# Shaping a nanobody against an acyl carrier protein

Target, a bacterial acyl carrier protein: MASIEERVRDLVIEQLGVKPEDVTPEASFIDDLGADSLDTVELVMAFEEAFDLEIPDEDAEKMVTVGDAVKYLESRQTS

Starting nanobody (VHH): EVQLVESGGGLVQAGGSLRLSCVASGIELDIFWVAWYRQPPGNERDWVATIIDRVEWYADSVKGRFTVSRDNAKNTLYLQMNSLEPEDTATYYCWDGDRKIWGQGTLVTVSS

Modelled complex:
Amino acid sequence: MASIEERVRDLVIEQLGVKPEDVTPEASFIDDLGADSLDTVELVMAFEEAFDLEIPDEDAEKMVTVGDAVKYLESRQTS
Amino acid sequence: EVQLVESGGGLVQAGGSLRLSCVASGIELDIFWVAWYRQPPGNERDWVATIIDRVEWYADSVKGRFTVSRDNAKNTLYLQMNSLEPEDTATYYCWDGDRKIWGQGTLVTVSS
């Protein structure tokens, strides 16, 4: 089973069309990976589907970098 | 002020091991998101490994050879490097992801 960070990285690469080496924990979706507002919405939806959970808008707003997303999703994987 | 200070670098023979330390100083004691980077001579800085809370990430080039760990009582992050190769020669930096600050770096030289 792929780890949380592997799954997040794969989704980011797939959704944003970026190089794997550019997807690092400090990389900002908007500033570093070139995401626009539509991209960020689609990315959050992809996370919700892949991890079978709902991400409130207030939490999605805090996901600035790849590391932020990994940290959030890891905290929500209680089982 | 929070500062990151790396130590433990030095000269080591190929196949050897070395453990780097990154000590966080300041009034904040939690280090939840810390990463190691390295800059080989004449090259760009490359990501090596990250620990966020209890999740560990590794670059493919070091996976299985390097291990990150954390000692919260000492505010210290460690990078255990095993099976070192000359290609691992670089200045190693730690990075705090929550505060977006870099350490000063510690040089690791791996000779054949």
């Amino acid at each position: 089973m792929a780890s949380i960070e592997e799954r997040v990285r794969d989704l980011v690469i797939e959704q944003l069309g970026v190089k794997p080496e550019d997807v690092t924990p400090e990389a900002s979706f908007i500033d570093d990976l070139g995401a626009d507002s539509l991209d960020t919405v689609e990315l959050v939806m992809a996370f919700e589907e892949a991890f079978d959970l709902e991400i409130p808008d207030e939490d999605a707003e805090k996901m600035v970098t790849v590391g932020d997303a990994v940290k959030y999703l890891e905290s929500r994987q209680t089982s | 002020e929070v500062q990151l200070v790396e130590s433990g670098g030095g000269l080591v023979q190929a196949g050897g091991s070395l453990r780097l330390s990154c000590v966080a100083s300041g009034i904040e004691l939690d280090i939840f998101w810390v990463a190691w980077y390295r800059q080989p001579p004449g090259n760009e800085r490359d990501w090596v490994a990250t620990i966020i809370d209890r999740v560990e990430w590794y670059a493919d080039s070091v996976k299985g050879r390097f291990t990150v760990s954390r000692d919260n009582a000492k505010n210290t992050l460690y990078l255990q490097m095993n099976s070192l190769e000359p290609e691992d020669t670089a200045t190693y930096y730690c990075w705090d992801g929550d505060r977006k600050i870099w350490g000063q770096g510690t040089l690791v030289t791996v000779s054949s």

The site spans helical stretches of the target, around Ile4 to Arg9 and Val66 to Ser75, and loops at Val23 to Glu26 and Thr65. Numbering runs sequentially along each chain, not by an antibody scheme.

All structures and binding changes here are computed, and none is confirmed by measurement. Each round mutates the parent, the best design so far, and is compared with it. The first parent is the starting nanobody, which has no reliably predicted position on the target.

## The CDR2 and CDR3 loops

Problem 1. R54H replaces a CDR2 arginine with no established contacts. Rate it as positive, negative or null for predicted affinity.

Solution. Null, most likely, so the parent stays. The variant still finds no settled pose, which reveals little about this position.

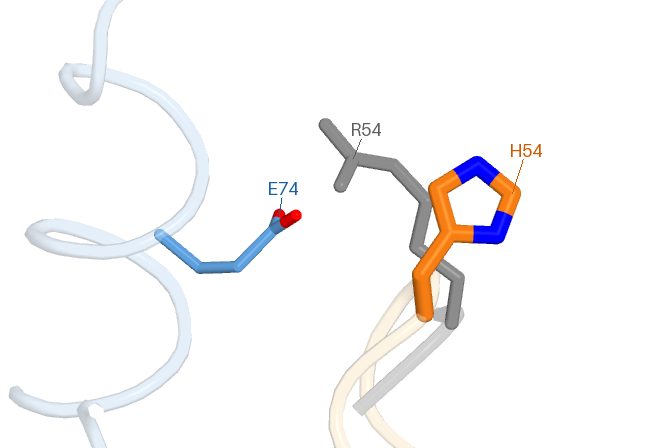
R54H near target Glu74, with the old side chain gray, the new one orange and target residues blue. Only one of the repeated predictions is pictured each time, with dashes for its possible hydrogen bonds; the text goes by what most predictions agree on, which may be fewer bonds.

Problem 2. E56Q neutralizes a CDR2 glutamate, also without established contacts. Should we expect it to boost binding?

Solution. No, expect little change, and the parent stays. Removing this charge does not produce a dependable pose.

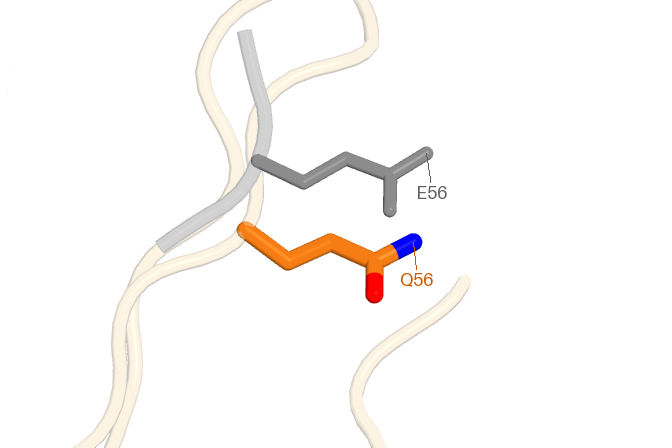
E56Q, with no target residue close enough to draw.

Problem 3. D53L in CDR2 comes with G97R in CDR3, and neither old residue has a known partner. In short, what is the expected effect on binding?

Solution. A large enhancement is expected, and this becomes the parent. A defined pose appears: Leu53 rests against target Glu74 and Ser75, while Arg97 forms salt bridges with target Glu26 and Asp68. Losing a negative charge and gaining a positive one plausibly both suit this acidic surface, but the credit cannot be divided.

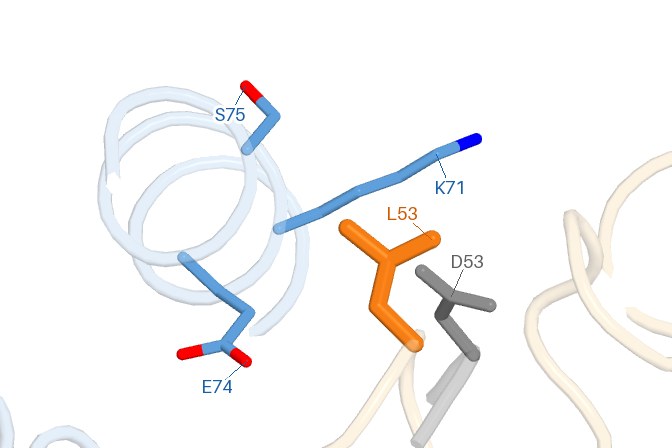
D53L beside target Lys71, Glu74 and Ser75.

Problem 4. W57H comes with D98Q. In CDR2, Trp57 hydrogen-bonds to target Glu5 and lies against that residue, Thr24, Pro25, Val66 and Val70. In CDR3, Asp98 forms a salt bridge with target Lys71. Sort the pair by prediction: stronger binder, weaker binder or no change.

Solution. A much weaker predicted binder, with no reliable pose, so both mutations are dropped. Histidine covers less surface than tryptophan, and glutamine lacks the charge to pair with lysine. Either loss could be responsible.

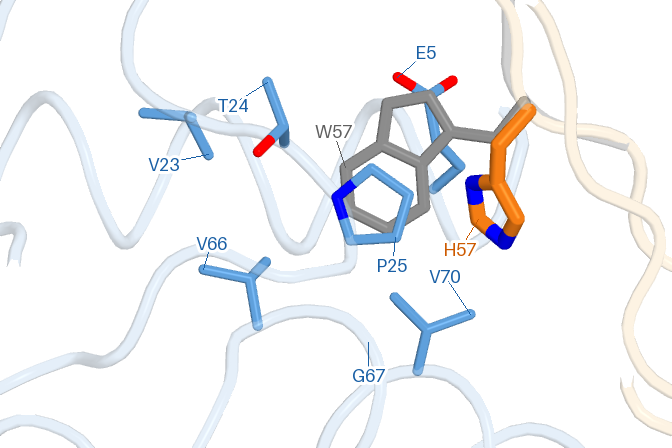
W57H laid onto the parent's pose, among target Glu5, Thr24, Pro25, Val66 and Val70.

## CDR2 and the target's helices

Problem 5. L53G removes the side chain resting against target Glu74 and Ser75. Is predicted binding worse or better?

Solution. Neither; it is about unchanged, and Leu53 stays. Gly53 only grazes target Glu74, so the leucine's packing seems dispensable. The gain in round 3 probably owes more to Arg97, the removal of Asp53, or both.

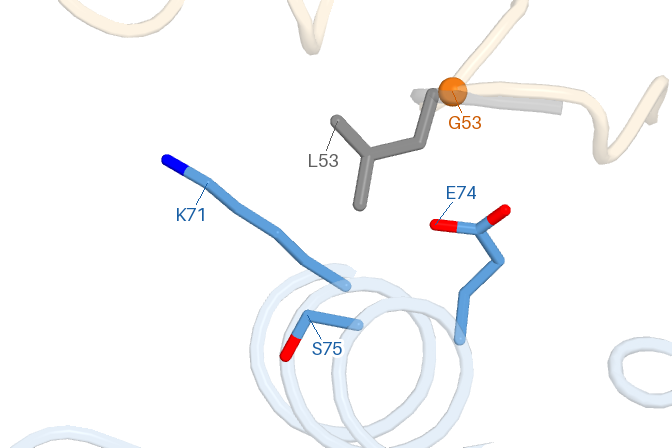
L53G beside target Lys71, Glu74 and Ser75.

Problem 6. V55R changes a CDR2 valine nestled against target Glu5, Val70 and Glu74. Would this be a step backward?

Solution. Yes, predicted binding worsens sharply, and Val55 stays. The pose becomes uncertain. Two nearby glutamates might seem to invite arginine, but the space probably suits a compact, nonpolar side chain.

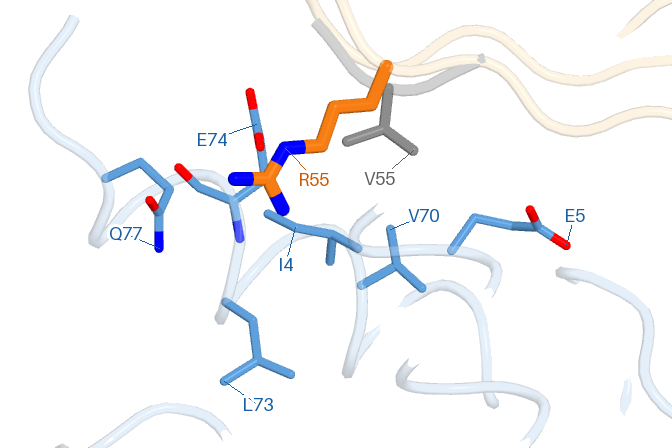
V55R laid onto the parent's pose, near target Ile4, Glu5, Val70 and Glu74.

Problem 7. V55F puts an aromatic ring in place of the same valine, against target Glu5, Val70 and Glu74. Is it positive, negative or null for predicted affinity?

Solution. Strongly negative, most likely, and the parent stays. Again no dependable pose emerges. Since a charged and a nonpolar replacement both fare badly, their shared bulk is the likeliest cause.

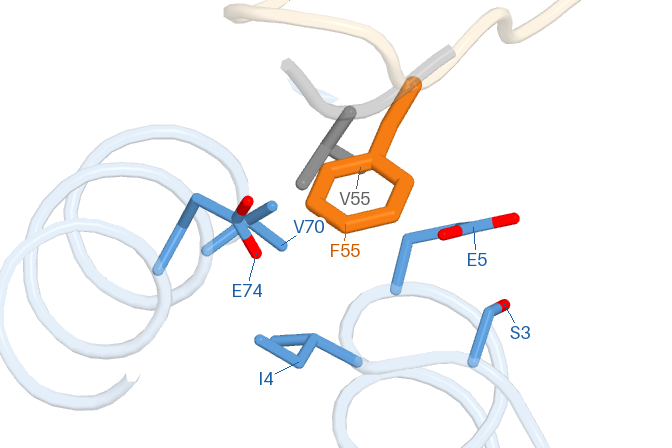
V55F near target Ile4, Glu5, Val70 and Glu74.

Problem 8. E56L comes with W57G. Glu56 only brushes target Glu5, while Trp57 spans the target patch from Glu5 to Pro25 and Val70. Should we expect a boost in binding?

Solution. No, expect a steep decline, and neither mutation is kept. The model no longer places the binder reliably. Losing the broad tryptophan ring is the likelier cause, though this pair does not isolate it.

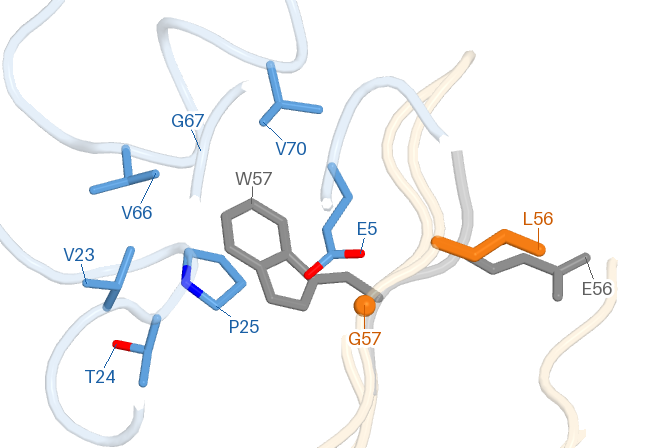
W57G and E56L laid onto the parent's pose, with target Glu5, Thr24, Pro25, Val66 and Val70.

Problem 9. T50V, V55W and W57H all alter CDR2. Thr50 touches target Pro25, Val55 sits against target Glu5, Val70 and Glu74, and Trp57 covers the adjoining patch. Briefly, what effect on binding is expected?

Solution. Binding is expected to diminish greatly, so the parent stays. No settled pose remains. Added bulk at 55 and a smaller ring at 57 both echo earlier losses, and the effect of T50V cannot be separated from theirs.

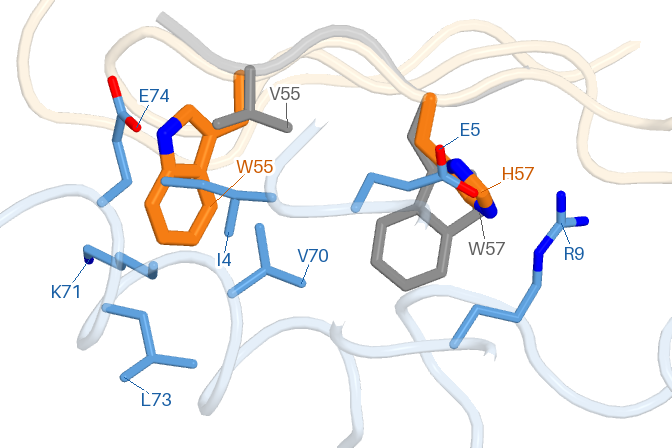
W57H and V55W laid onto the parent's pose, near target Ile4, Glu5, Val70 and Glu74.

Problem 10. R54G comes with D98Y. Arg54 forms a salt bridge with target Glu74, and Asp98 forms one with target Lys71. Which bin does the prediction choose: stronger, weaker or no change?

Solution. Much weaker in the model, and both mutations are discarded. The pose is uncertain, plausibly because two charge pairs on the same helix disappear together. Their separate worth is unknown.

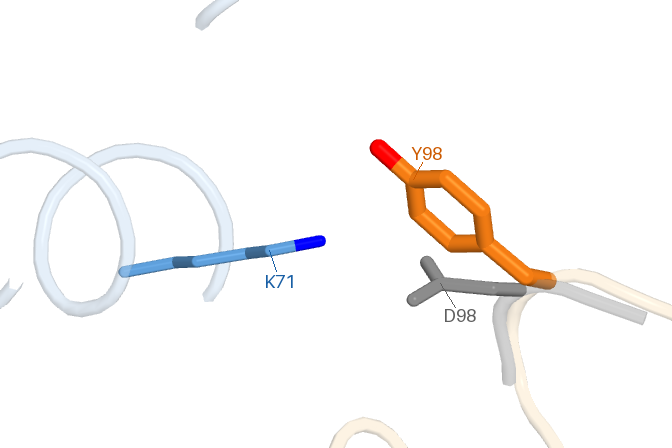
D98Y laid onto the parent's pose, beside target Lys71.

Problem 11. L53F enlarges the residue lying against target Glu74 and Ser75. Does predicted binding get worse or better?

Solution. Worse, so Leu53 stays. Phe53 meets target Lys71 and Glu74, and binder Asp60 now sits near the like charge of target Glu21. With glycine tolerated here, the ring may add little useful packing while nudging the binder into a less favorable position.

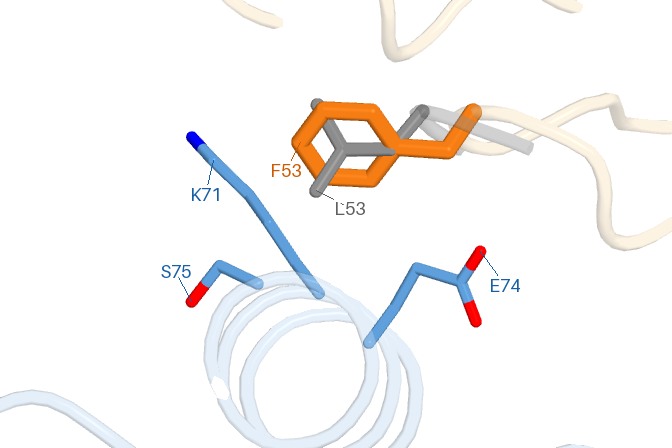
L53F beside target Lys71, Glu74 and Ser75.

## CDR1 and the rim of the interface

Problem 12. W33S changes a CDR1 tryptophan that lies over target Pro25, Gly67 and Asp68. Is this a step backward?

Solution. Yes, a large one for predicted binding, and Trp33 stays. The variant has no trustworthy pose. A glycine leaves backbone exposed for a flat ring to cover, and serine is probably too small to do that job at target Gly67.

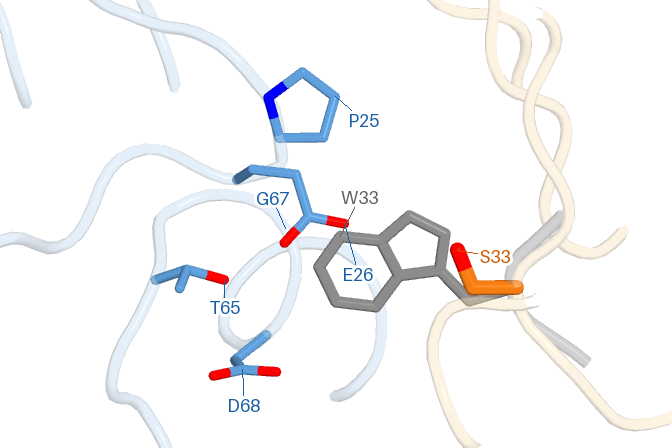
W33S laid onto the parent's pose, near target Pro25, Glu26, Gly67 and Asp68.

Problem 13. I31Y changes a CDR1 residue with no lasting target contact. Rate its predicted effect on affinity: positive, negative or null.

Solution. Null, most likely, and the parent stays. Tyr31 makes no lasting contact either, so its ring appears to have nothing to engage.

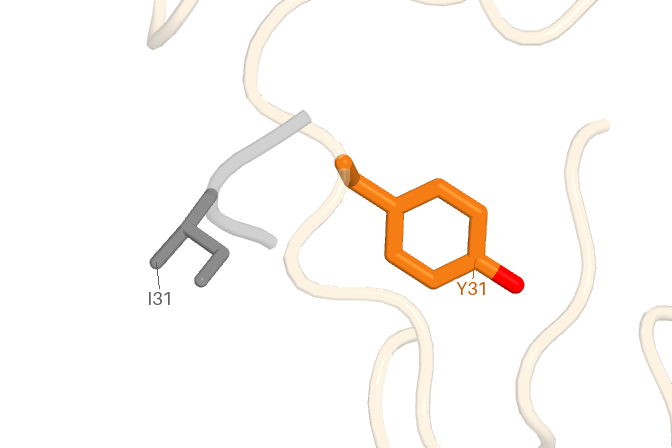
I31Y, with the old binder laid onto the new pose and no target residue close enough to draw.

Problem 14. K100N replaces a CDR3 lysine that has no consistent partner on the target. Should we expect stronger binding?

Solution. Yes, a boost is predicted, and this becomes the parent. Asn100 also stays clear of the target, but binder Trp33 gains a hydrogen bond to target Glu26, and binder Trp95 now leans against that same glutamate. The effect seems indirect, perhaps through a shift in how CDR3 sits.

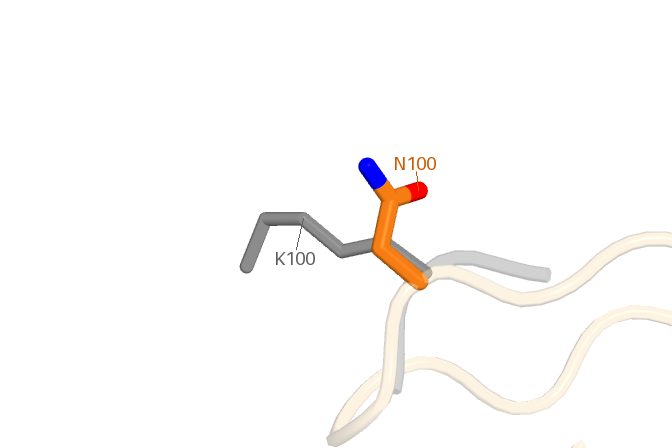
K100N, with no target residue close enough to draw.

Problem 15. I31F, W33Y and E56L come together. Ile31 has no regular contact, and Glu56 just grazes target Glu5. Trp33 covers target Pro25, Gly67 and Asp68 and hydrogen-bonds to target Glu26. What is the expected effect?

Solution. Binding is expected to improve, and all three are carried forward. Tyr33 keeps the hydrogen bond to target Glu26 and the contact with Gly67, while Phe31 and Leu56 have no steady partners. Binder Ile52 now meets target Val70, and Arg97 adds packing against target Glu26 and a hydrogen bond to Thr65.

The smaller ring may let the binder seat more closely, and losing Glu56 may ease repulsion, but no single mutation can be credited. The tolerance of Leu56 here does point to W57G as the problem in round 8.

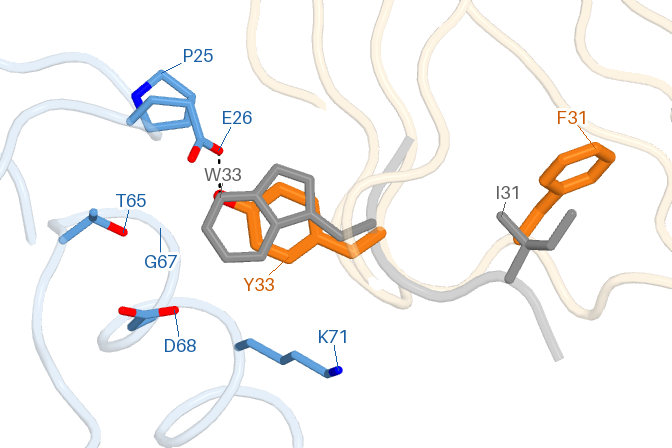
W33Y and I31F, with target Pro25, Glu26, Thr65, Gly67, Asp68 and Lys71.

Problem 16. F32Q makes a CDR1 residue polar; Phe32 has no persistent target contact. Sort it by prediction: stronger binder, weaker binder or no change.

Solution. A stronger predicted binder, and the mutation is kept. Gln32 has no persistent contact either, so the contacts do not explain the gain.

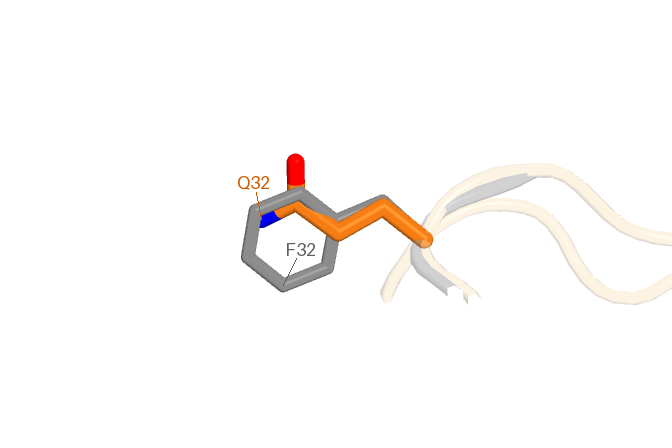
F32Q, with no target residue close enough to draw.

## The whole interface

The best design comes from round 16 and carries I31F, F32Q, W33Y, D53L, E56L, G97R and K100N. It has a confidently modelled interface and is predicted to bind far better than the start.

Final sequence: EVQLVESGGGLVQAGGSLRLSCVASGIELDFQYVAWYRQPPGNERDWVATIILRVLWYADSVKGRFTVSRDNAKNTLYLQMNSLEPEDTATYYCWDRDRNIWGQGTLVTVSS

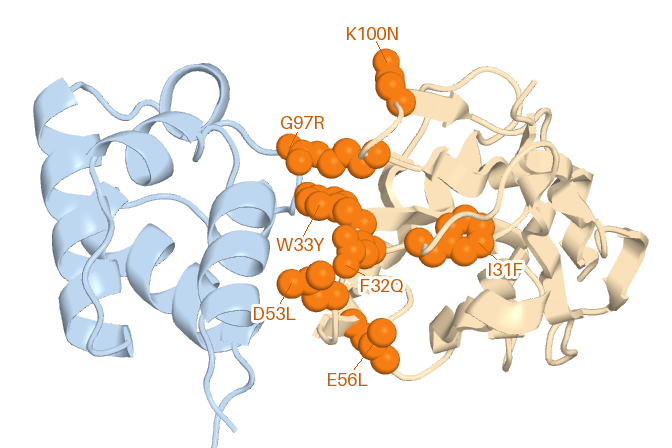
The final complex, with the target pale blue, the binder pale orange and side chains that differ from the start as orange spheres.

## What this target wants

The predictions favor a nonpolar core in CDR2. Position 55 suits a compact valine against target Ile4, Glu5, Val70 and Glu74. Position 57 appears to need a broad tryptophan over target Glu5, Thr24, Pro25, Val66 and Val70, although it is never mutated alone. Binder Ile52, Thr50 and framework Trp47 extend this packing. At 33, the predictions favor an aromatic ring that covers target Gly67 and can hydrogen-bond to Glu26.

Around that core, they favor matched charges: binder Arg97 with target Glu26 and Asp68, binder Arg54 with target Glu74, and binder Asp98 with target Lys71. Each is supported only by combined mutations. Framework Lys63 also pairs with target Glu6, though it lies near the like charge of target Arg9.

The predictions argue against bulk at 55, phenylalanine at 53, serine at 33, shrinking Trp57, and stripping the charges at 54 and 98 together. They also favor Gln32 and Asn100, so positions that make no steady contact with the target are still worth exploring.